# Nanobody variants against PncC

The target is bacterial nicotinamide-nucleotide amidohydrolase PncC.

Target sequence: MDTQFLAEQVGQLLQQRGLSLGLAESCTGGLVAAYITNVAGASGYFLGGIVAYSVEVKYRLLGVSRRTLKSHGAVSAETAQEMARGARERLRVDVAVAITGIAGPTGALPGKPVGLTFMALAGPDSTLVRKYLWAGDRRANRESSARAALELLAEYLEQH

Starting nanobody, numbered sequentially along its chain: EVQLVESGGGLVQPGGSLRLSCAASRFLIILYDLYWVRQAPGKGLEWVSEIGADDGTTKYPDSVKGRFTISRDNAKNTLYLQMNSLRPEDTAVYYCAAQRRIYAVGPTKNIGYRGQGTLVTVSS

Computed backbone of the complex, before any changes:
Amino acid sequence: MDTQFLAEQVGQLLQQRGLSLGLAESCTGGLVAAYITNVAGASGYFLGGIVAYSVEVKYRLLGVSRRTLKSHGAVSAETAQEMARGARERLRVDVAVAITGIAGPTGALPGKPVGLTFMALAGPDSTLVRKYLWAGDRRANRESSARAALELLAEYLEQH
Amino acid sequence: EVQLVESGGGLVQPGGSLRLSCAASRFLIILYDLYWVRQAPGKGLEWVSEIGADDGTTKYPDSVKGRFTISRDNAKNTLYLQMNSLRPEDTAVYYCAAQRRIYAVGPTKNIGYRGQGTLVTVSS
Repeated sequence: MDTQFLAEQVGQLLQQRGLSLGLAESCTGGLVAAYITNVAGASGYFLGGIVAYSVEVKYRLLGVSRRTLKSHGAVSAETAQEMARGARERLRVDVAVAITGIAGPTGALPGKPVGLTFMALAGPDSTLVRKYLWAGDRRANRESSARAALELLAEYLEQH
Repeated sequence: EVQLVESGGGLVQPGGSLRLSCAASRFLIILYDLYWVRQAPGKGLEWVSEIGADDGTTKYPDSVKGRFTISRDNAKNTLYLQMNSLRPEDTAVYYCAAQRRIYAVGPTKNIGYRGQGTLVTVSS
């Protein structure tokens, strides 16, 4: 599947619905935002993103609680949800997508293998959460995460 | 609202051709396996074609193989069925359908949609 084509299609849906979008990226490092901003006219719905690569930035800029980070770690469903809510609030967007994971080749933790990735979408009325375990190398895992983030956004827009 | 809307049905003579279209709204067909199914008068649903989301692989039952061609235009968000060498046995209401499996870790979710159908009548 062509990730850039998916970004174009998702952009059209956002425009048609009059919804604004923001991002909270960690392991993807801005790759999702790059796909989105490659679309001409993306400034009509995309307000921006925060690359929260460290625990401290997740806490300071996205408002992920210290309790969540201590209890569940930076790569968790709970942290992904708080990142998404934080981005929605801080960027003042209708919908925010958050991604946190372990792209590799290192960084595995007990119970958290390389490739583990959580995503969350925060909308006005609902939150979606997804867990993935990618089997590629660092570049492939980042690419898979970027595509899956756009797919999660498409899923939300189908339902709303 | 999410919809699949079929069009292109009608009356055609045996040996003729028709092209059915299925326009999707409020969801992206690129993410879905797409199908045509049909229901002849007084009979159950019969699968007549499939095109995969992942690799675009097409499949047909023997009853239509060589005569029907499924295709998709992701940019127009539209599915097609080209029907050639039509026979009276092809008379049916034709429905398009879309199905997606979400491959995230955890409970598997399937999302599916089906249109309201378009009538194809093959008669002299």

All structures and effects here are computed rather than measured, and come from comparing predicted interfaces.

## Design 1: Arg26→Tyr + Arg100→Phe

From what the model says, Arg26→Tyr + Arg100→Phe likely diminishes binding relative to the start. Aromatic rings replace positive charges in the binder's CDR1 and CDR3 loops. Neither sequence docks reliably, so contacts cannot explain the difference, and the start remains the current lead.

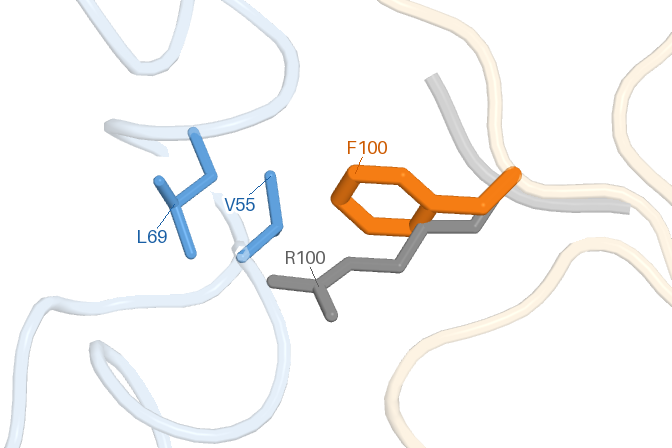
Arg100→Phe near target Val55 and Leu69, with the old binder overlaid on the new pose (old side chain gray, new orange, target residues blue). Here and below, any dashes link polar atoms that lie close in one sampled model; some don't hold up in repeat predictions, and the text doesn't count them.

## Design 2: Arg26→Asp + Leu31→Tyr

The binder bearing Arg26→Asp + Leu31→Tyr is predicted to stick less well than the current lead. CDR1 has a charge reversed and a leucine enlarged to a phenol. Its placement stays uncertain, and the pair is dropped.

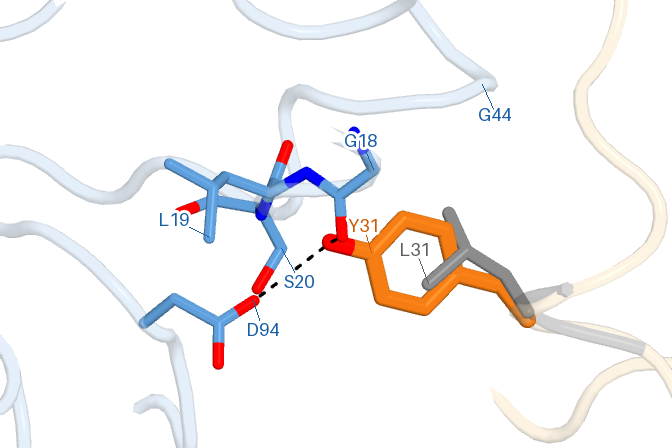
Leu31→Tyr near target Leu19, Ser20 and Asp94, with the old binder overlaid on the new pose.

## Design 3: Arg26→Leu + Leu28→Ile + Ile102→Leu

The sequence containing Arg26→Leu + Leu28→Ile + Ile102→Leu is expected to bind more loosely, and is set aside. It removes a CDR1 charge and shifts side-chain branching in CDR1 and CDR3, with no dependable structure to interpret.

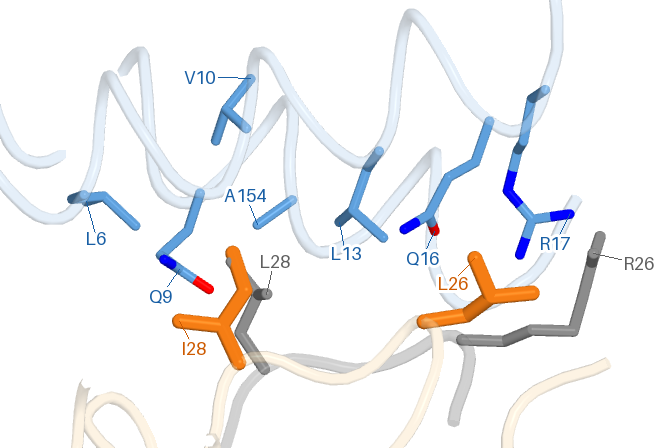
Arg26→Leu and Leu28→Ile with target Gln9, Leu13 and Arg17.

## Design 4: Phe27→Tyr + Leu31→Phe

According to the model, Phe27→Tyr + Leu31→Phe likely weakens binding. CDR1 gains a hydroxyl and an aromatic ring, but the binder still finds no convincing position. The current lead stands.

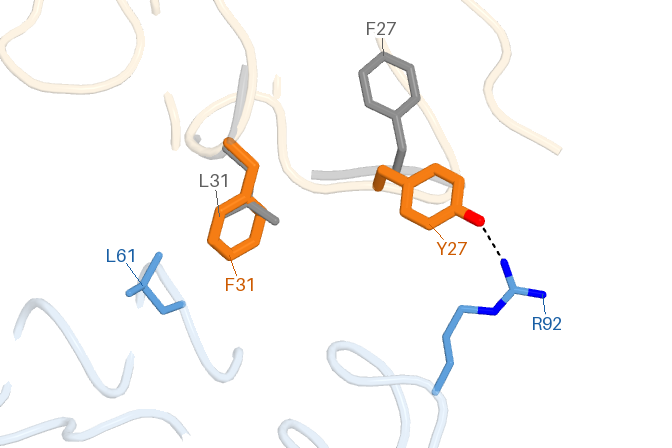
Phe27→Tyr and Leu31→Phe near target Leu61 and Arg92, with the old binder superimposed on the new pose.

## Design 5: Phe27→Tyr + Leu28→Phe + Tyr32→Gln

With Phe27→Tyr + Leu28→Phe + Tyr32→Gln, the binder is predicted to hold the target less well than the current lead. Aromatic bulk moves within CDR1, from position 32 to 28. Docking is too uncertain to suggest a cause, and nothing is kept.

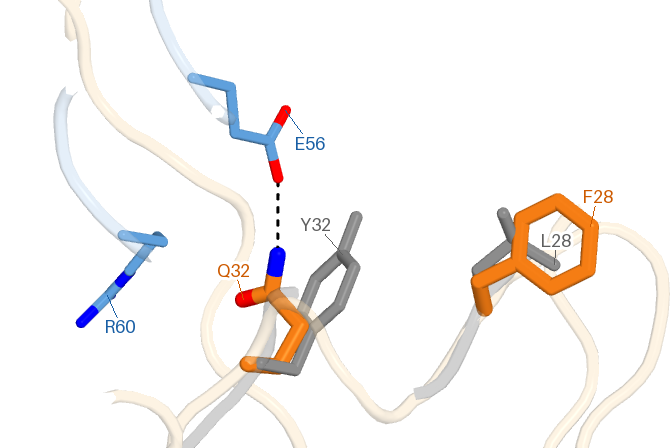
Leu28→Phe and Tyr32→Gln near target Glu56 and Arg60, with the old binder overlaid on the new pose.

## Design 6: Phe27→Asn + Ala104→Tyr

The sequence containing Phe27→Asn + Ala104→Tyr binds more loosely in the prediction and is discarded. CDR1 trades a ring for a small amide while CDR3 gains a ring, again without a trustworthy placement.

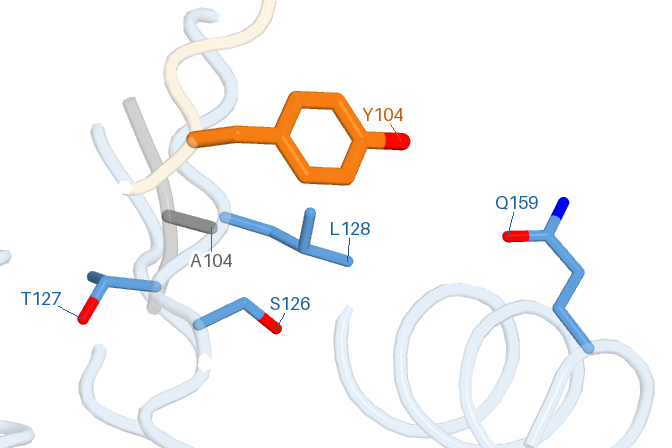
Ala104→Tyr near target Thr127, Leu128 and Gln159, with the old binder superimposed on the new pose.

## Design 7: Ala53→Ser + Ala104→Gly

The model suggests that Ala53→Ser + Ala104→Gly diminishes binding. Serine adds polarity to CDR2 and glycine allows CDR3 more flexibility, but their contacts are unresolved. The start is still the current lead.

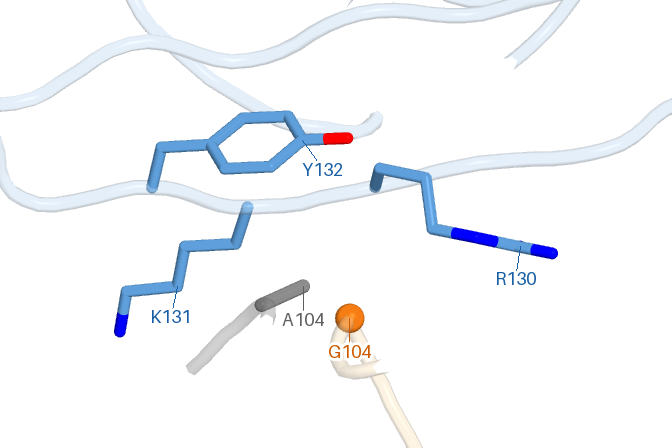
Ala104→Gly with target Arg130, Lys131 and Tyr132.

## Design 8: Ile30→Leu + Tyr103→Val + Asn110→Asp

The binder bearing Ile30→Leu + Tyr103→Val + Asn110→Asp is predicted to stick better, and becomes the current lead. Unlike the start, it settles into a credible position.

In CDR1, Leu30 rests against Phe5 and Gln9 of a target helix. In CDR3, Val103 only grazes target Tyr132, and Asp110 has no consistent partner. Leucine suits the nonpolar face of a phenylalanine, and shrinking residue 103 may relieve crowding, but this comparison cannot separate the mutations.

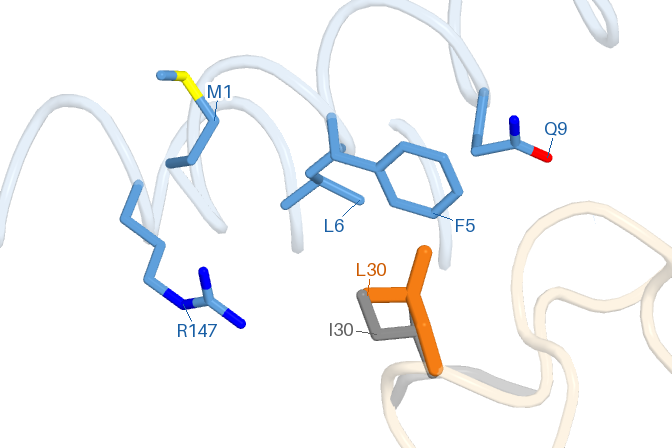
Ile30→Leu with target Phe5, Leu6 and Gln9.

## Design 9: Val103→Tyr + Ala104→Leu + Lys109→Gly

The sequence containing Val103→Tyr + Ala104→Leu + Lys109→Gly is expected to bind far more loosely, and no longer docks reliably. In the current lead, Ala104 nestles against Arg130 and Tyr132 on a target strand, while Val103 and Lys109 brush target Tyr132 and Gln159, respectively. Larger side chains may not fit beside that strand, and glycine may also slacken CDR3. None is carried forward.

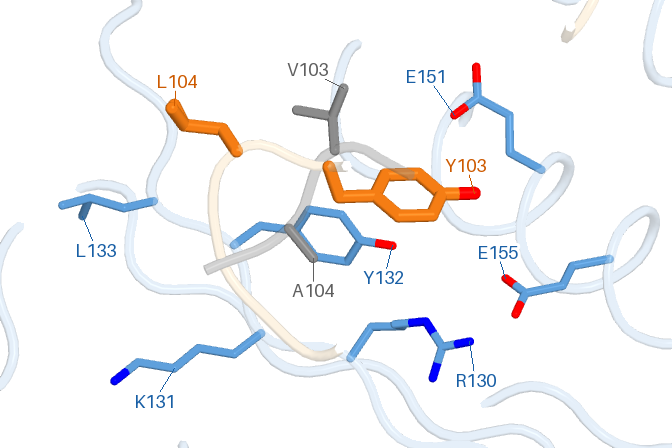
Val103→Tyr and Ala104→Leu with target Arg130, Tyr132 and Glu155.

## Design 10: Leu30→Met + Tyr113→Lys

From what the model says, Leu30→Met + Tyr113→Lys likely enhances binding, and both mutations enter the current lead. Where Leu30 meets target Phe5 and Gln9, the longer, flexible Met30 meets Phe5 and Leu6, a hydrophobic pair.

In CDR3, Tyr113 hardly reaches target Glu158, whereas Lys113 forms a salt bridge with it. Binder Ile102 also comes to rest on target Glu155. Hydrophobic fit, charge pairing or both could account for the gain.

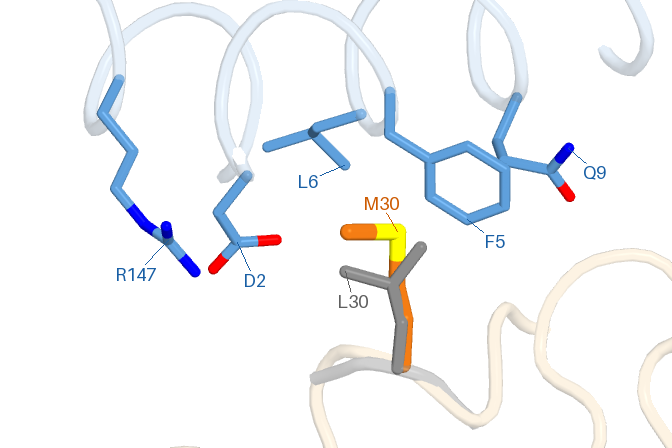
Leu30→Met with target Phe5, Leu6 and Gln9.

## Design 11: Thr108→Asn + Lys109→Glu

The binder bearing Thr108→Asn + Lys109→Glu is predicted to stick less well than the current lead, which stays. Binder residue 108 makes no lasting contact in either form. Lys109 lies near the target's like-charged Arg130, but also forms a salt bridge with target Glu155.

Glu109 engages neither, and binder Ile102 loses its packing against Glu155. Giving up the salt bridge plausibly costs more than easing the repulsion returns, although Asn108 could contribute.

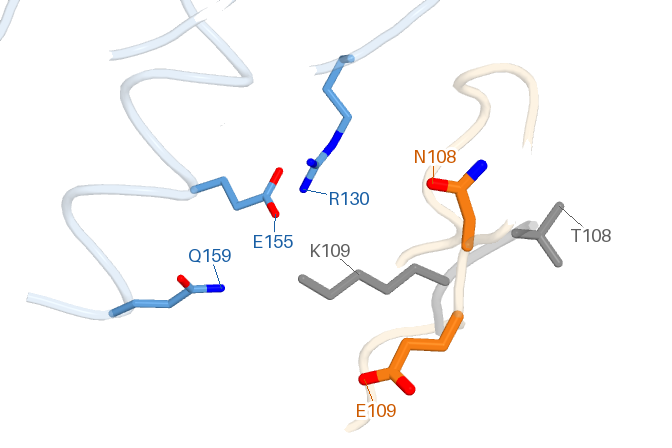
Thr108→Asn and Lys109→Glu with target Arg130, Glu155 and Gln159.

## Design 12: Met30→Ile

The sequence containing Met30→Ile is computed to bind far more loosely, so methionine is retained. Met30 lies against target Phe5 and Leu6, and this mutation alone leaves the binder without a reliable placement.

Isoleucine branches right beside the backbone, which may hinder a fit that leucine and methionine both allow. That reading also agrees with the uncertain docking of the start, which carries Ile30.

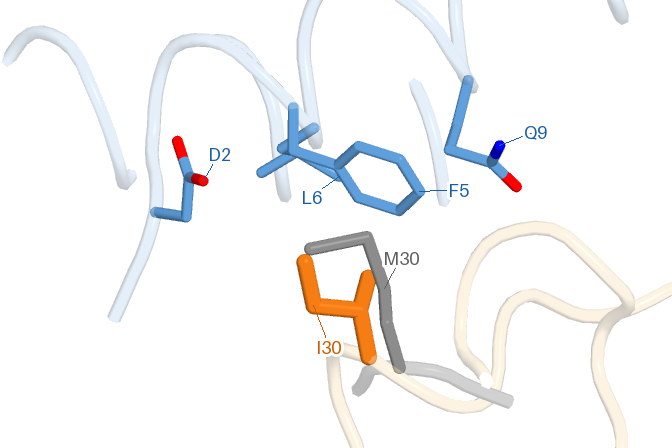
Met30→Ile with target Asp2, Phe5, Leu6 and Gln9.

## Design 13: Pro107→Leu

The model indicates that Pro107→Leu likely enhances binding greatly, making this the current lead. Pro107 in CDR3 has no stable contact, and Leu107 only skims target Arg130, too little to explain so large a change. One possibility is that removing proline's backbone constraint lets the loop sit more comfortably.

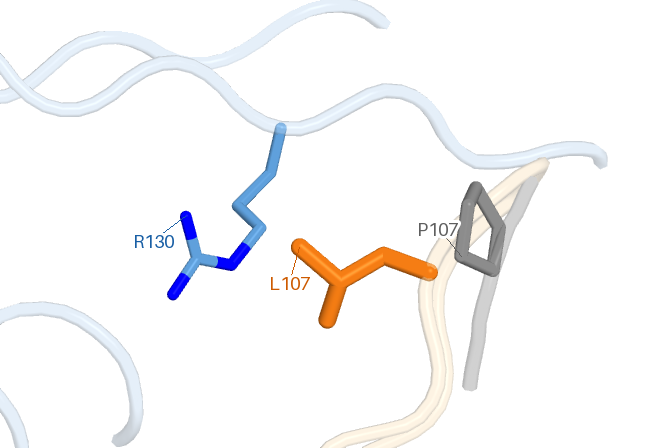
Pro107→Leu with target Arg130.

## Design 14: Arg26→Lys + Asp54→Thr + Arg100→Lys

With Arg26→Lys + Asp54→Thr + Arg100→Lys, the binder is predicted to stick far less well than the current lead, and the set is dropped. Arg26 sits near the target's positive Arg17, while Lys26 lightly touches target Glu158. Position 54 in CDR2 has no persistent partner either way.

Arg100 forms a salt bridge with target Glu151, but Lys100 merely brushes target Glu155. Arginine's longer reach and broad charged tip may matter here, though that mutation is not isolated.

The effects also spread. Binder Met30 and Ile102 lose their packing on target Gln9 and Glu155, respectively, while binder Val103 settles against target Tyr132 and binder Lys109 moves clear of target Arg130.

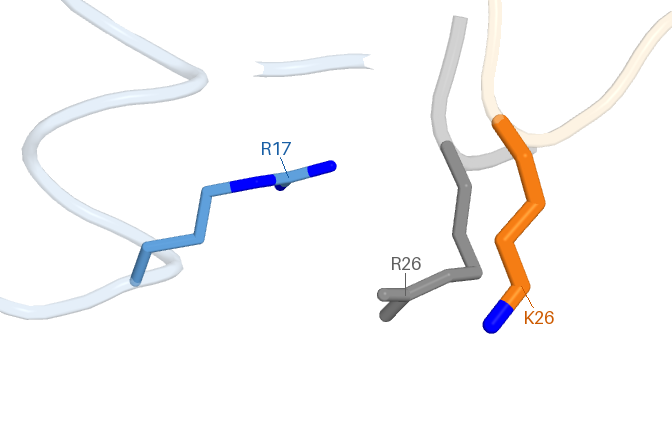
Arg26→Lys with target Arg17.

## Design 15: Leu28→Ile

The sequence containing Leu28→Ile is expected to bind about as tightly as the current lead. Leu28 in CDR1 lies on target Gln9 and Leu13. Ile28 keeps those contacts and adds target Val10, while binder Met30 loses target Gln9. These shifts may offset each other, and Leu28 stays.

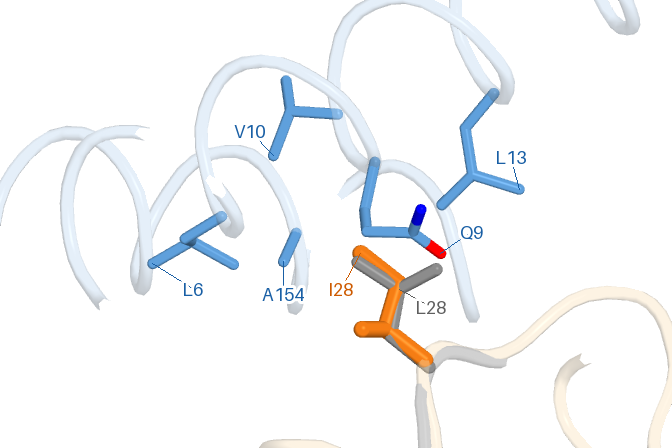
Leu28→Ile with target Gln9, Val10 and Leu13.

## The best design and what PncC favors

Design 13 ranks highest, with predicted binding far better than the start. Relative to that sequence, it carries Ile30→Met + Tyr103→Val + Pro107→Leu + Asn110→Asp + Tyr113→Lys.

Final sequence: EVQLVESGGGLVQPGGSLRLSCAASRFLIMLYDLYWVRQAPGKGLEWVSEIGADDGTTKYPDSVKGRFTISRDNAKNTLYLQMNSLRPEDTAVYYCAAQRRIVAVGLTKDIGKRGQGTLVTVSS

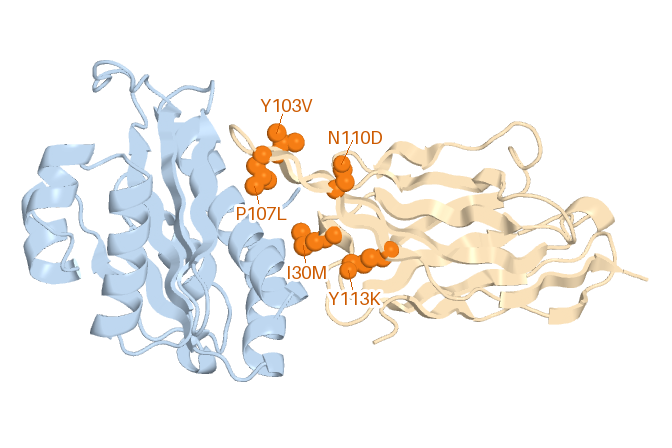
The final complex, with the target pale blue, the binder pale orange and side chains that differ from the start as orange spheres.

Along the target helix spanning Phe5 to Leu13, the predictions favor aliphatic side chains at binder positions 28, 30 and 31. Position 28 accepts leucine or isoleucine, whereas 30 suits methionine or leucine. Framework Asn74 and Ala75 also cover target Phe5.

The target's acidic helix favors positive partners: binder Arg100, Lys109 and Lys113 pair with Glu151, Glu155 and Glu158, respectively. Binder Phe27 packs against that last glutamate, and Tyr32 hydrogen-bonds to it.

Beside the target strand, the favored binder has compact residues at 103 and 104, a backbone hydrogen bond from Val105 to target Lys131, and leucine at 107.

The predictions argue most directly against isoleucine at 30 and proline at 107. On the less certain evidence of combined mutations, they also discourage bulk at 103 and 104, losing the positive charge at 109, and replacing Arg100, even with lysine.